Editing a minibinder against a TonB C-terminal domain protein

The target was a TonB C-terminal domain-containing protein from Bacteroidota.

Target sequence: MKTIPGKCTTLHAVCSVPDSTIESRLNNEVDFIKDKPKYKDKGMINIIINCKGEAVQCKVVNKSKSPILDEQVLNVFKSLTSWKPGRLNDNDVDSMKLWSYEVKDGKITLR

Starting binder, the first reference: MKLTITIKDGEIILKGEDKRGNPPLVIDTDLDKFKDQDYSKEFILKAPLDSVTQILKNRGYSDKEIEEILNNALKDPDDEEGITFKVEQ

Folding the sequences together gives this model.
């Protein structure tokens, strides 16, 4: 369905990998949290996606207590590909996407 | 470039209309991303504003031009949460 001209609609940049799959990958690939059921932490990852659907920056924007956790989480997000750019009406735009995560009870949860 | 800041209904939206023939920029996230973080109000805007800065650098804007764009946007934000009143450039 085409966007009606003159209507202001905003769509986020979208990775082909859904957030639930990213969360599963974090729990499978971040070795730091394994066997640490009492460890509590949090962090945030930011990705800038240009109007061509390219991830041009991926970085930690709220550091956790551990540089090792930061690095392992960041590596998962850096592996994401196949982005659709953000849109404003019918125009592809430069944008960002932000995730917040929490480490608790031996698990990583995304927001 | 004209950059506008809207913080309403739990959303943070920055929209940039560029006059140099570049595409627009739109940064849209929500305050819930910060719910369980130890953050200040200045931190909430840091990632969005840093993203605008990086996008504008990639478009060839100088540091001085970027500072002016951000300062102008912060003069008249549409901010129900009062977050932009405490941001320093």
């Amino acid at each position: 369905m085409k966007t009606i001209p003159g209507k202001c609609t905003t769509l986020h940049a979208v990775c082909s990998v859904p957030d639930s799959t990213i969360e599963s990958r974090l729990n499978n690939e971040v070795d730091f949290i394994k066997d640490k059921p009492k460890y509590k932490d949090k962090g945030m990852i930011n990705i800038i996606i240009n109007c061509k659907g390219e991830a041009v920056q991926c970085k930690v924007v709220n550091k956790s207590k551990s540089p090792i956790l930061d690095e392992q989480v960041l590596n998962v997000f850096k592996s994401l590909t196949s982005w659709k750019p953000g849109r404003l009406n019918d125009n592809d735009v430069d944008s960002m996407k932000l995730w917040s995560y929490e480490v608790k009870d031996g698990k990583i949860t995304l927001r | 470039m004209k950059l506008t800041i809207t913080i309403k209904d739990g959303e943070i939206i920055l929209k940039g209309e560029d006059k140099r023939g570049n595409p627009p920029l739109v940064i849209d996230t929500d305050l819930d991303k910060f719910k369980d973080q130890d953050y200040s109000k200045e931190f909430i805007l840091k990632a969005p504003l840093d993203s605008v800065t990086q996008i504008l650098k990639n478009r060839g804007y100088s540091d001085k031009e970027i500072e002016e764009i951000l300062n102008n946007a912060l003069k008249d934000p549409d901010d129900e949460e009062g977050i932009t009143f405490k941001v320093e450039q």

Every structure and binding effect described here was predicted by computation, and none was measured.

Round 1 changed V to R at position 26, in the binder's third strand, and computed binding went down. Valine had rested against the target's L88 and V93. Arginine kept V93 and the backbone hydrogen bond to target D94, but traded L88 for T10. A long, charged side chain probably suited this hydrophobic patch less well.

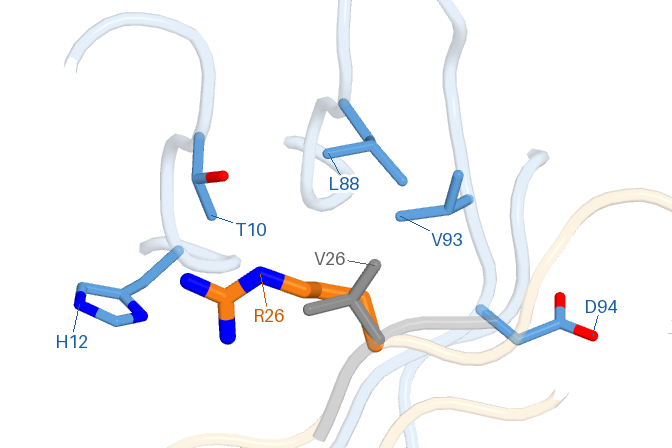
V to R at position 26 near target T10, L88, V93 and D94, with the old side chain gray, the new one orange and target residues blue. The close-ups each come from a single predicted structure, whose polar contacts are dashed; only those that persist from model to model count as bonds in the text.

Round 2, K to F at loop position 33, was predicted to weaken binding. Lysine had leaned on target L98 and hydrogen-bonded to the backbones of L98 and R111. Phenylalanine, whose ring cannot make those bonds, touched only target S100, apparently a poor exchange.

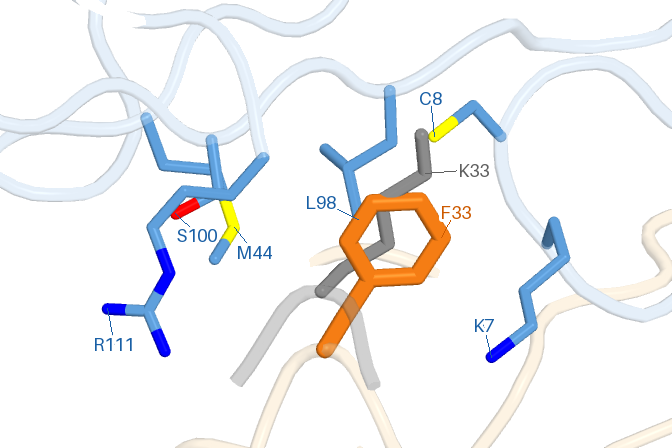
K to F at position 33, with target L98, S100 and R111.

Round 3 combined P to L at position 24, D to N at position 28 and S to D at position 51, and came out behind in the prediction. The two strand edits gave up contacts with target V93 and H12. In the helix, D51 kept serine's hydrogen bond to target N46 and added a salt bridge to K59, but no longer lay against I48 and M96. No one edit could be blamed.

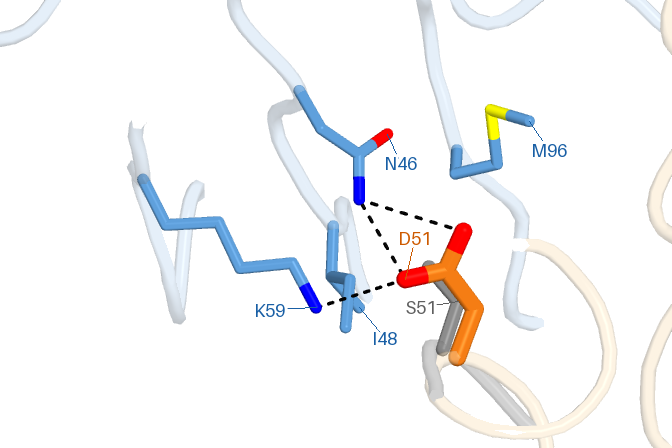
S to D at position 51, with target N46, I48, K59 and M96.

Round 4 made three edits: K to Y at position 33, F to Y at position 43 and S to I at position 51. Computed binding fell sharply, and the binder could not be placed reliably. The original residues had touched the target around L98, V61 and N46, respectively, so the trouble could have begun at any of those sites.

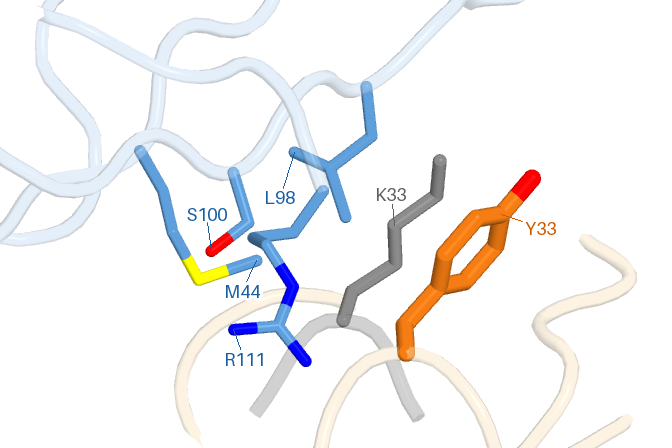
K to Y at position 33, with target M44, L98, S100 and R111.

In round 5, P to L at position 23 was predicted to be harmful. This loop residue switched from target C51 to N91, and its neighbor P24 lost a backbone hydrogen bond to target D94. Proline's rigidity may have helped line up the strand that followed.

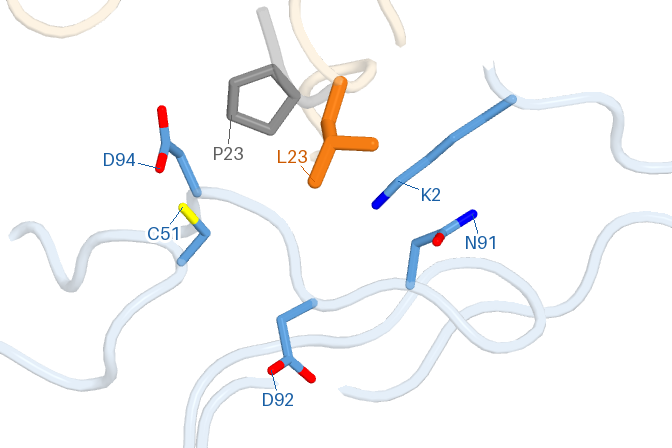
P to L at position 23, with target C51, N91 and D94.

Round 6 changed S to M at position 51 and was predicted to weaken binding greatly. Serine had hydrogen-bonded to target N46 while tucked against I48 and M96; with methionine, no dependable bound arrangement emerged. The site probably lacked room for a long side chain, especially one unable to replace the hydrogen bond.

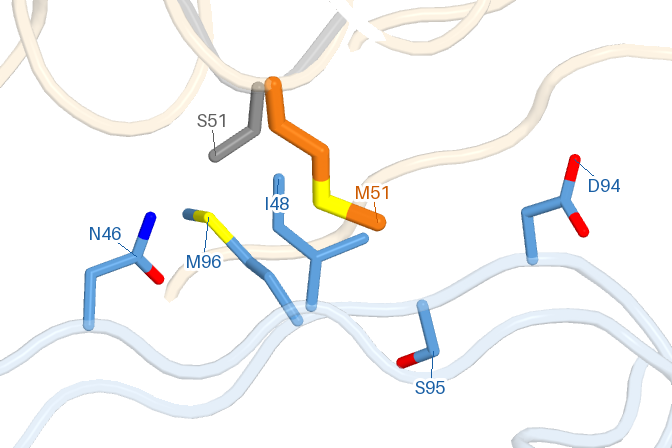
S to M at position 51, with target N46, I48 and M96.

Round 7 brought together P to I at position 24, I to Y at position 27 and R to G at position 59. It came out far behind in the prediction, with the binder's placement uncertain. The old residues had met target V93, M96 and D94, respectively. Glycine could not preserve the helix's salt bridge to D94, though that loss was not tested separately.

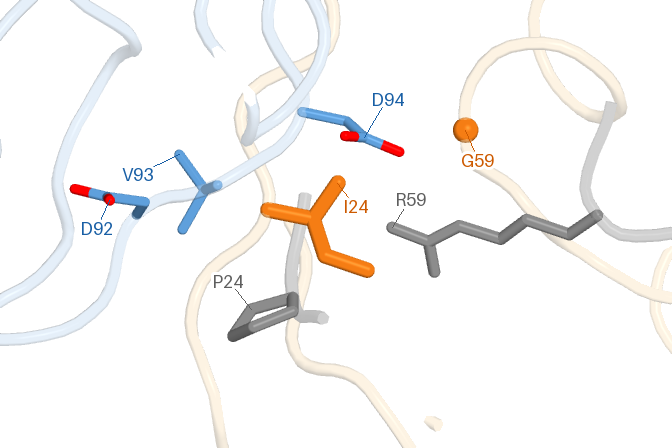
P to I at position 24 and R to G at position 59, overlaid on the earlier design's pose, with target D92, V93 and D94.

Round 8 changed I to L at position 27, and computed binding went up. Isoleucine had touched only target M96 from the third strand, whereas leucine reached S95 too. Moving the side chain's branch one carbon outward seemed to improve the fit without adding bulk. This design became the reference.

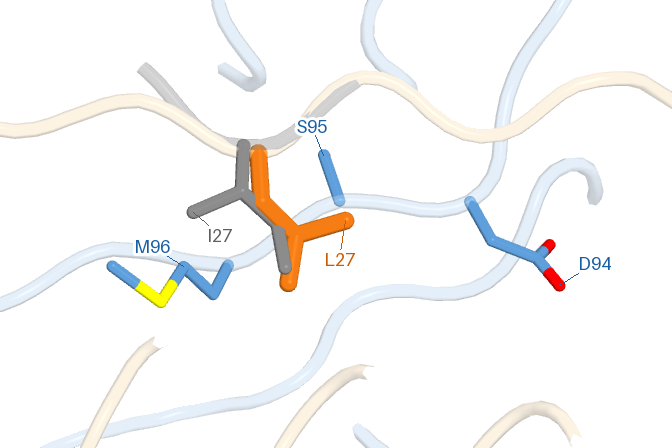
I to L at position 27, with target D94, S95 and M96.

Round 9 tried E to P at position 11, L to V at position 27 and D to E at position 32, a set predicted to be very harmful. The shorter valine lost target S95, the binder shifted, and its D36 lost a salt bridge to target R111. Neither P11 nor E32 held a target contact, though proline may have disturbed the binder's second strand.

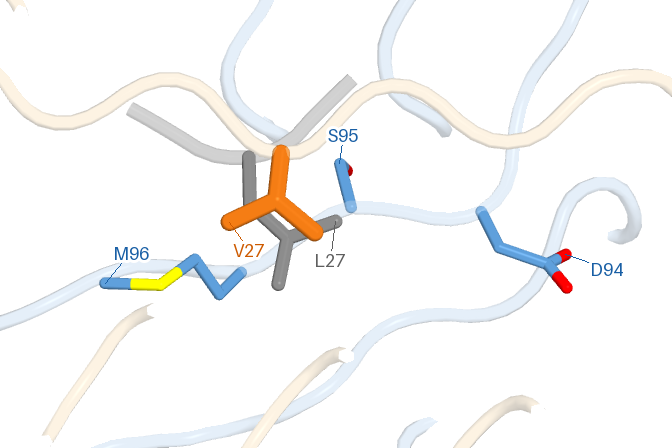
L to V at position 27, with target D94, S95 and M96.

Round 10, P to A at helix position 48, was predicted to strengthen binding. Proline had sat against target M96, which alanine only grazed, so the benefit was probably indirect. Alanine suits a helix and may have let the preceding loop resettle: binder F34 gained target S100, while binder Q37 and Y39 formed hydrogen bonds to target K42 and G43. Although the loop's links to target R111 were lost, the edit was carried forward.

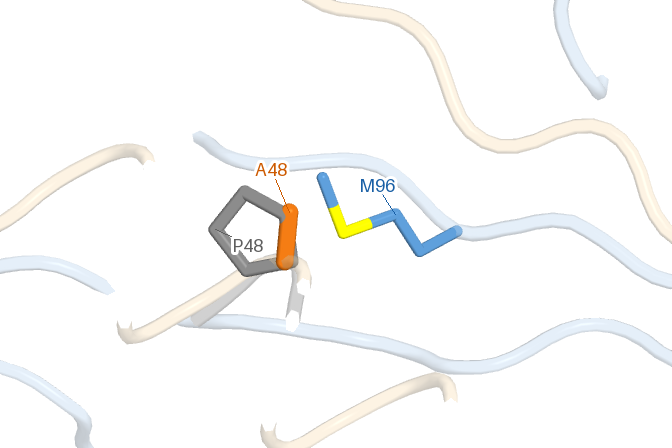
P to A at position 48, with target M96.

In round 11, Q to E at helix position 54 was predicted to be harmless, with no clear gain. Both residues lay against target I48 and Q57, and glutamate added a hydrogen bond to Q57. Such bonds compete with water, which may be why it counted for little. The reference kept glutamine.

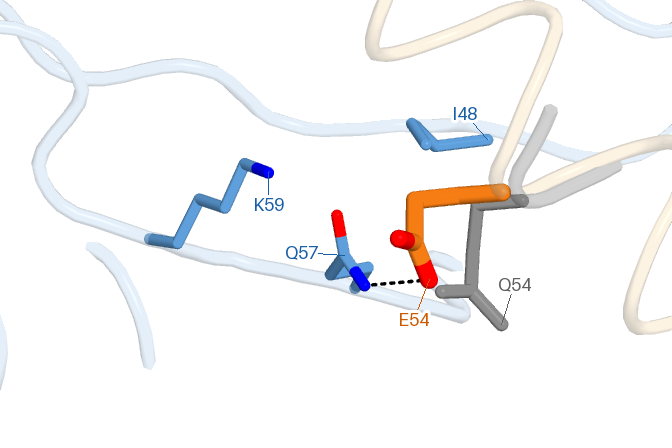
Q to E at position 54, with target I48, Q57 and K59.

Round 12 changed L to Y at position 27, and computed binding dropped steeply. Tyrosine held on to target M96 but lost S95, and binder T29 came away from target M96 and L98. The large ring seemed to prevent this strand from seating closely.

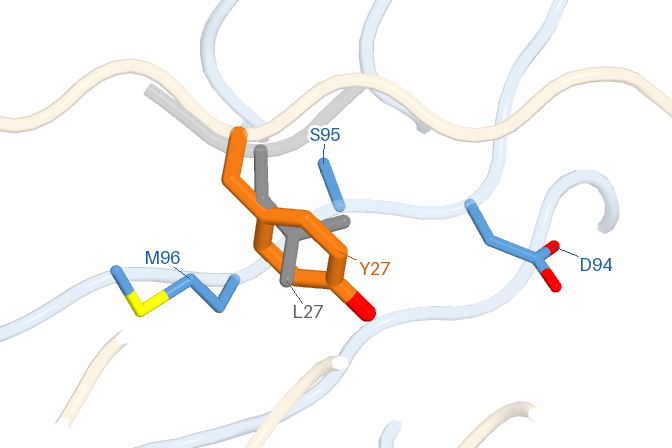
L to Y at position 27, with target D94, S95 and M96.

Round 13 combined E to D at position 11, A to L at position 47 and S to L at position 51, and was predicted to weaken binding severely. L47 reached target V61, but L51 lost target N46 and M96, and D11 had no lasting contact. The binder moved, breaking the backbone bond between its P24 and target D94. Crowding at position 51 would echo round 6, but it was not isolated here.

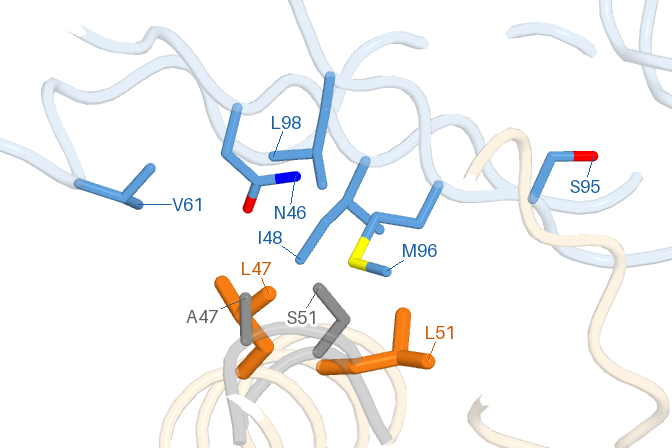
S to L at position 51 and A to L at position 47, with target N46, I48, V61 and M96.

Round 14, L to F at strand position 25, left computed binding about level. Either side chain rested on target D94, while binder L27 lost target S95 and binder I55 lost target D94. The ring appeared to be tolerated without offering anything, and the reference stayed as it was.

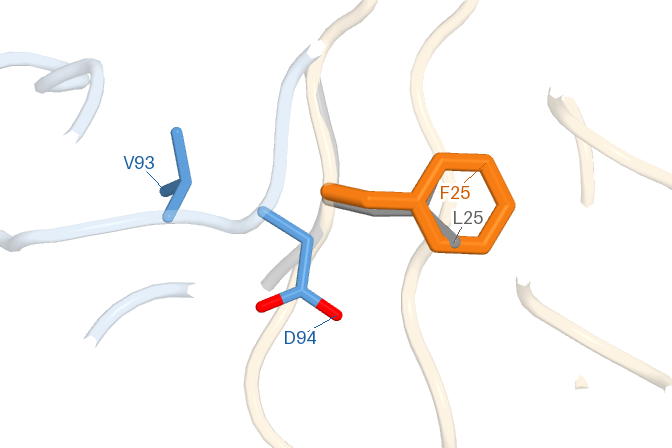
L to F at position 25, with target V93 and D94.

Round 15 tested L to Y at position 27, D to E at position 28 and Y to T at position 39. It came out behind in the prediction. The strand edits lost target S95 and H12. In the loop, Y39 had covered target K42, M44 and N62 and hydrogen-bonded to G43 and N62, whereas the small threonine merely brushed N62. New contacts from binder Q37 may have softened these losses.

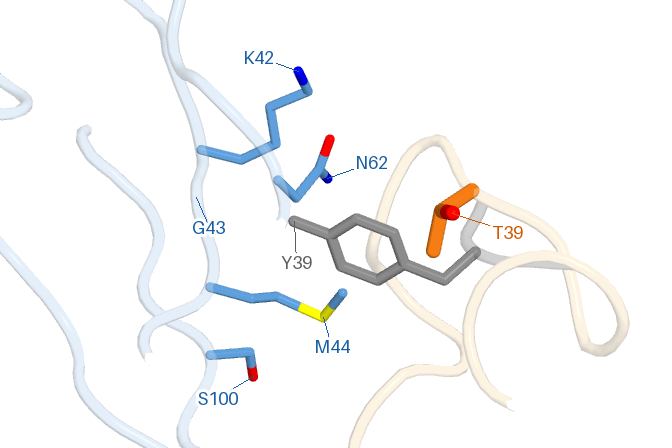
Y to T at position 39, with target K42, G43, M44 and N62.

Round 16 changed I to V at position 13, Q to M at position 37 and A to V at position 47, and was predicted to be helpful. M37 gave up a hydrogen bond to target S100 but kept its backbone bond to K42 and stretched along K42, E102 and R111. V47 met target N46, V61 and L98, where alanine had made no consistent contact, and position 13 stayed off the interface. The added packing probably mattered, though no single edit could claim it. All three entered the reference.

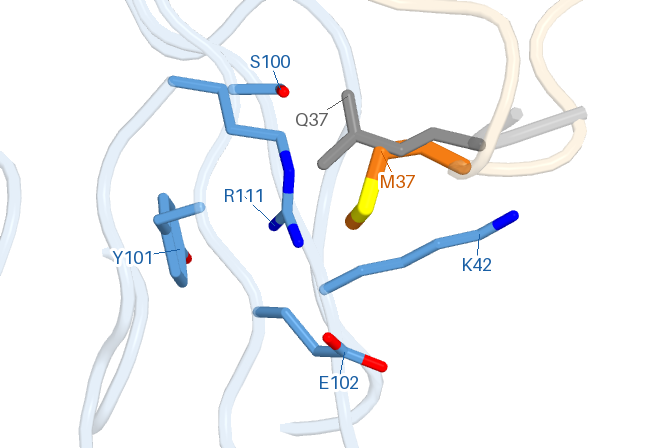
Q to M at position 37, with target K42, S100, E102 and R111.

Round 17 applied L to Y at position 27 to this new reference, and computed binding went far down. Contact with target S95 disappeared again, and binder T29 and A48 both lost target M96. A new backbone hydrogen bond from binder D28 to target H12 evidently did not compensate.

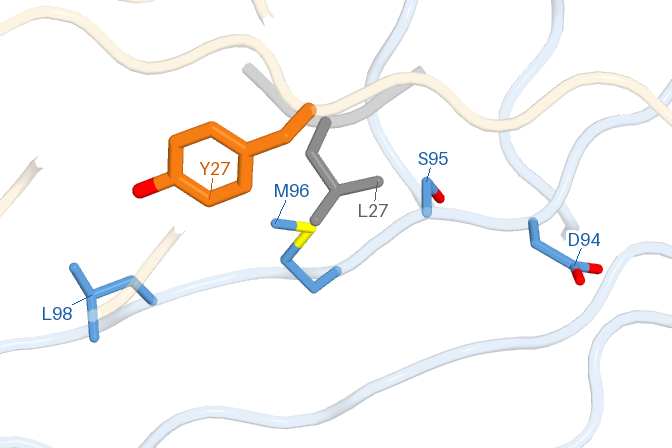
L to Y at position 27, with target S95, M96 and L98.

Round 18 joined E to H at position 11, K to R at position 15 and P to F at position 24, and came out ahead in the prediction. H11 stayed off the target, R15 only skimmed target L88, and F24 kept the backbone bond to target D94 while losing V93. Binder P23 moved from target C51 to L88 and N91. These contacts did not clearly explain the gain, but the three edits were kept.

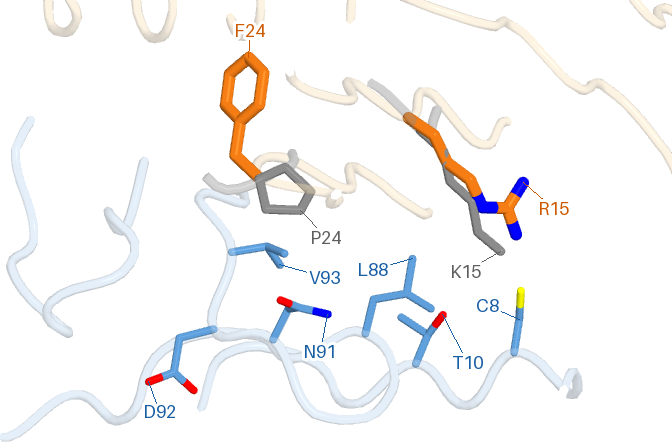
P to F at position 24 and K to R at position 15, with target C8, L88, N91 and V93.

Round 19 tried R to Q at position 15, S to T at position 51 and N to D at position 58, and roughly tied with the reference in the prediction. Threonine, small and hydroxyl-bearing like serine, preserved the bond to target N46 and the contact with I48, and added M96. Positions 15 and 58 stayed at the fringe, near target L88 and V56. None of the edits was adopted.

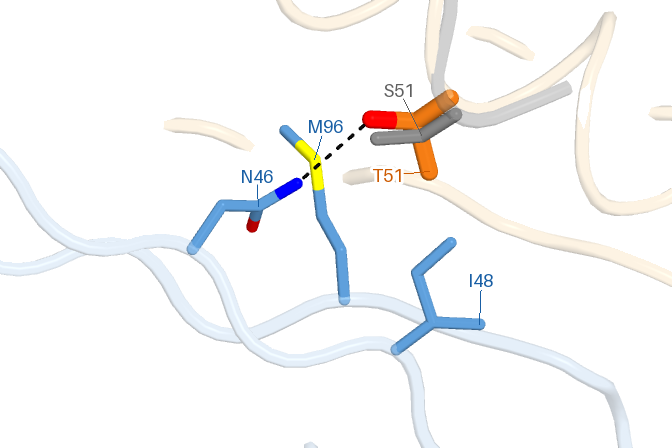
S to T at position 51, with target N46, I48 and M96.

The best design was the one from round 18, which had a confidently modelled interface and came out far ahead of the start in the prediction. It carried H11, V13, R15, F24, L27, M37, V47 and A48.

Final binder: MKLTITIKDGHIVLRGEDKRGNPFLVLDTDLDKFKDMDYSKEFILKVALDSVTQILKNRGYSDKEIEEILNNALKDPDDEEGITFKVEQ

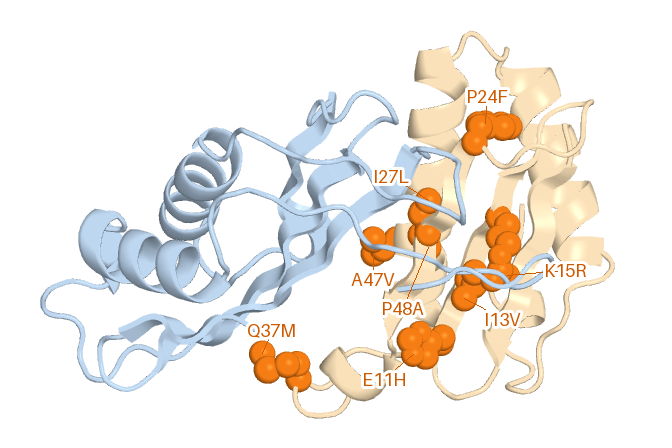
The final complex, with the target pale blue, the binder pale orange and side chains that differ from the start as orange spheres.

The predictions favored a binder whose third strand paired with target D94 through the backbone at positions 24 and 26, with compact hydrophobic side chains alongside. Proline at 23 did better than leucine, and valine at 26, against target L88 and V93, did better than arginine. At 27, leucine was the best fit tried for target S95 and M96.

In the loop, the favored design offered hydrogen bonds from K33, aromatic rings at 34 and 39 over target M44, and a long methionine at 37 along target K42. In the helix, it had alanine in place of proline at 48, a small hydroxyl side chain at 51 for target N46, valine at 47 against target V61, and arginine at 59 paired with target D94. Support for the choices at 34, 37, 39, 47 and 59 came only from contacts or grouped edits.

Above all, the predictions argued against tyrosine at 27 and larger hydrophobic residues at 51. Every design carrying either had weaker computed binding, usually by a wide margin.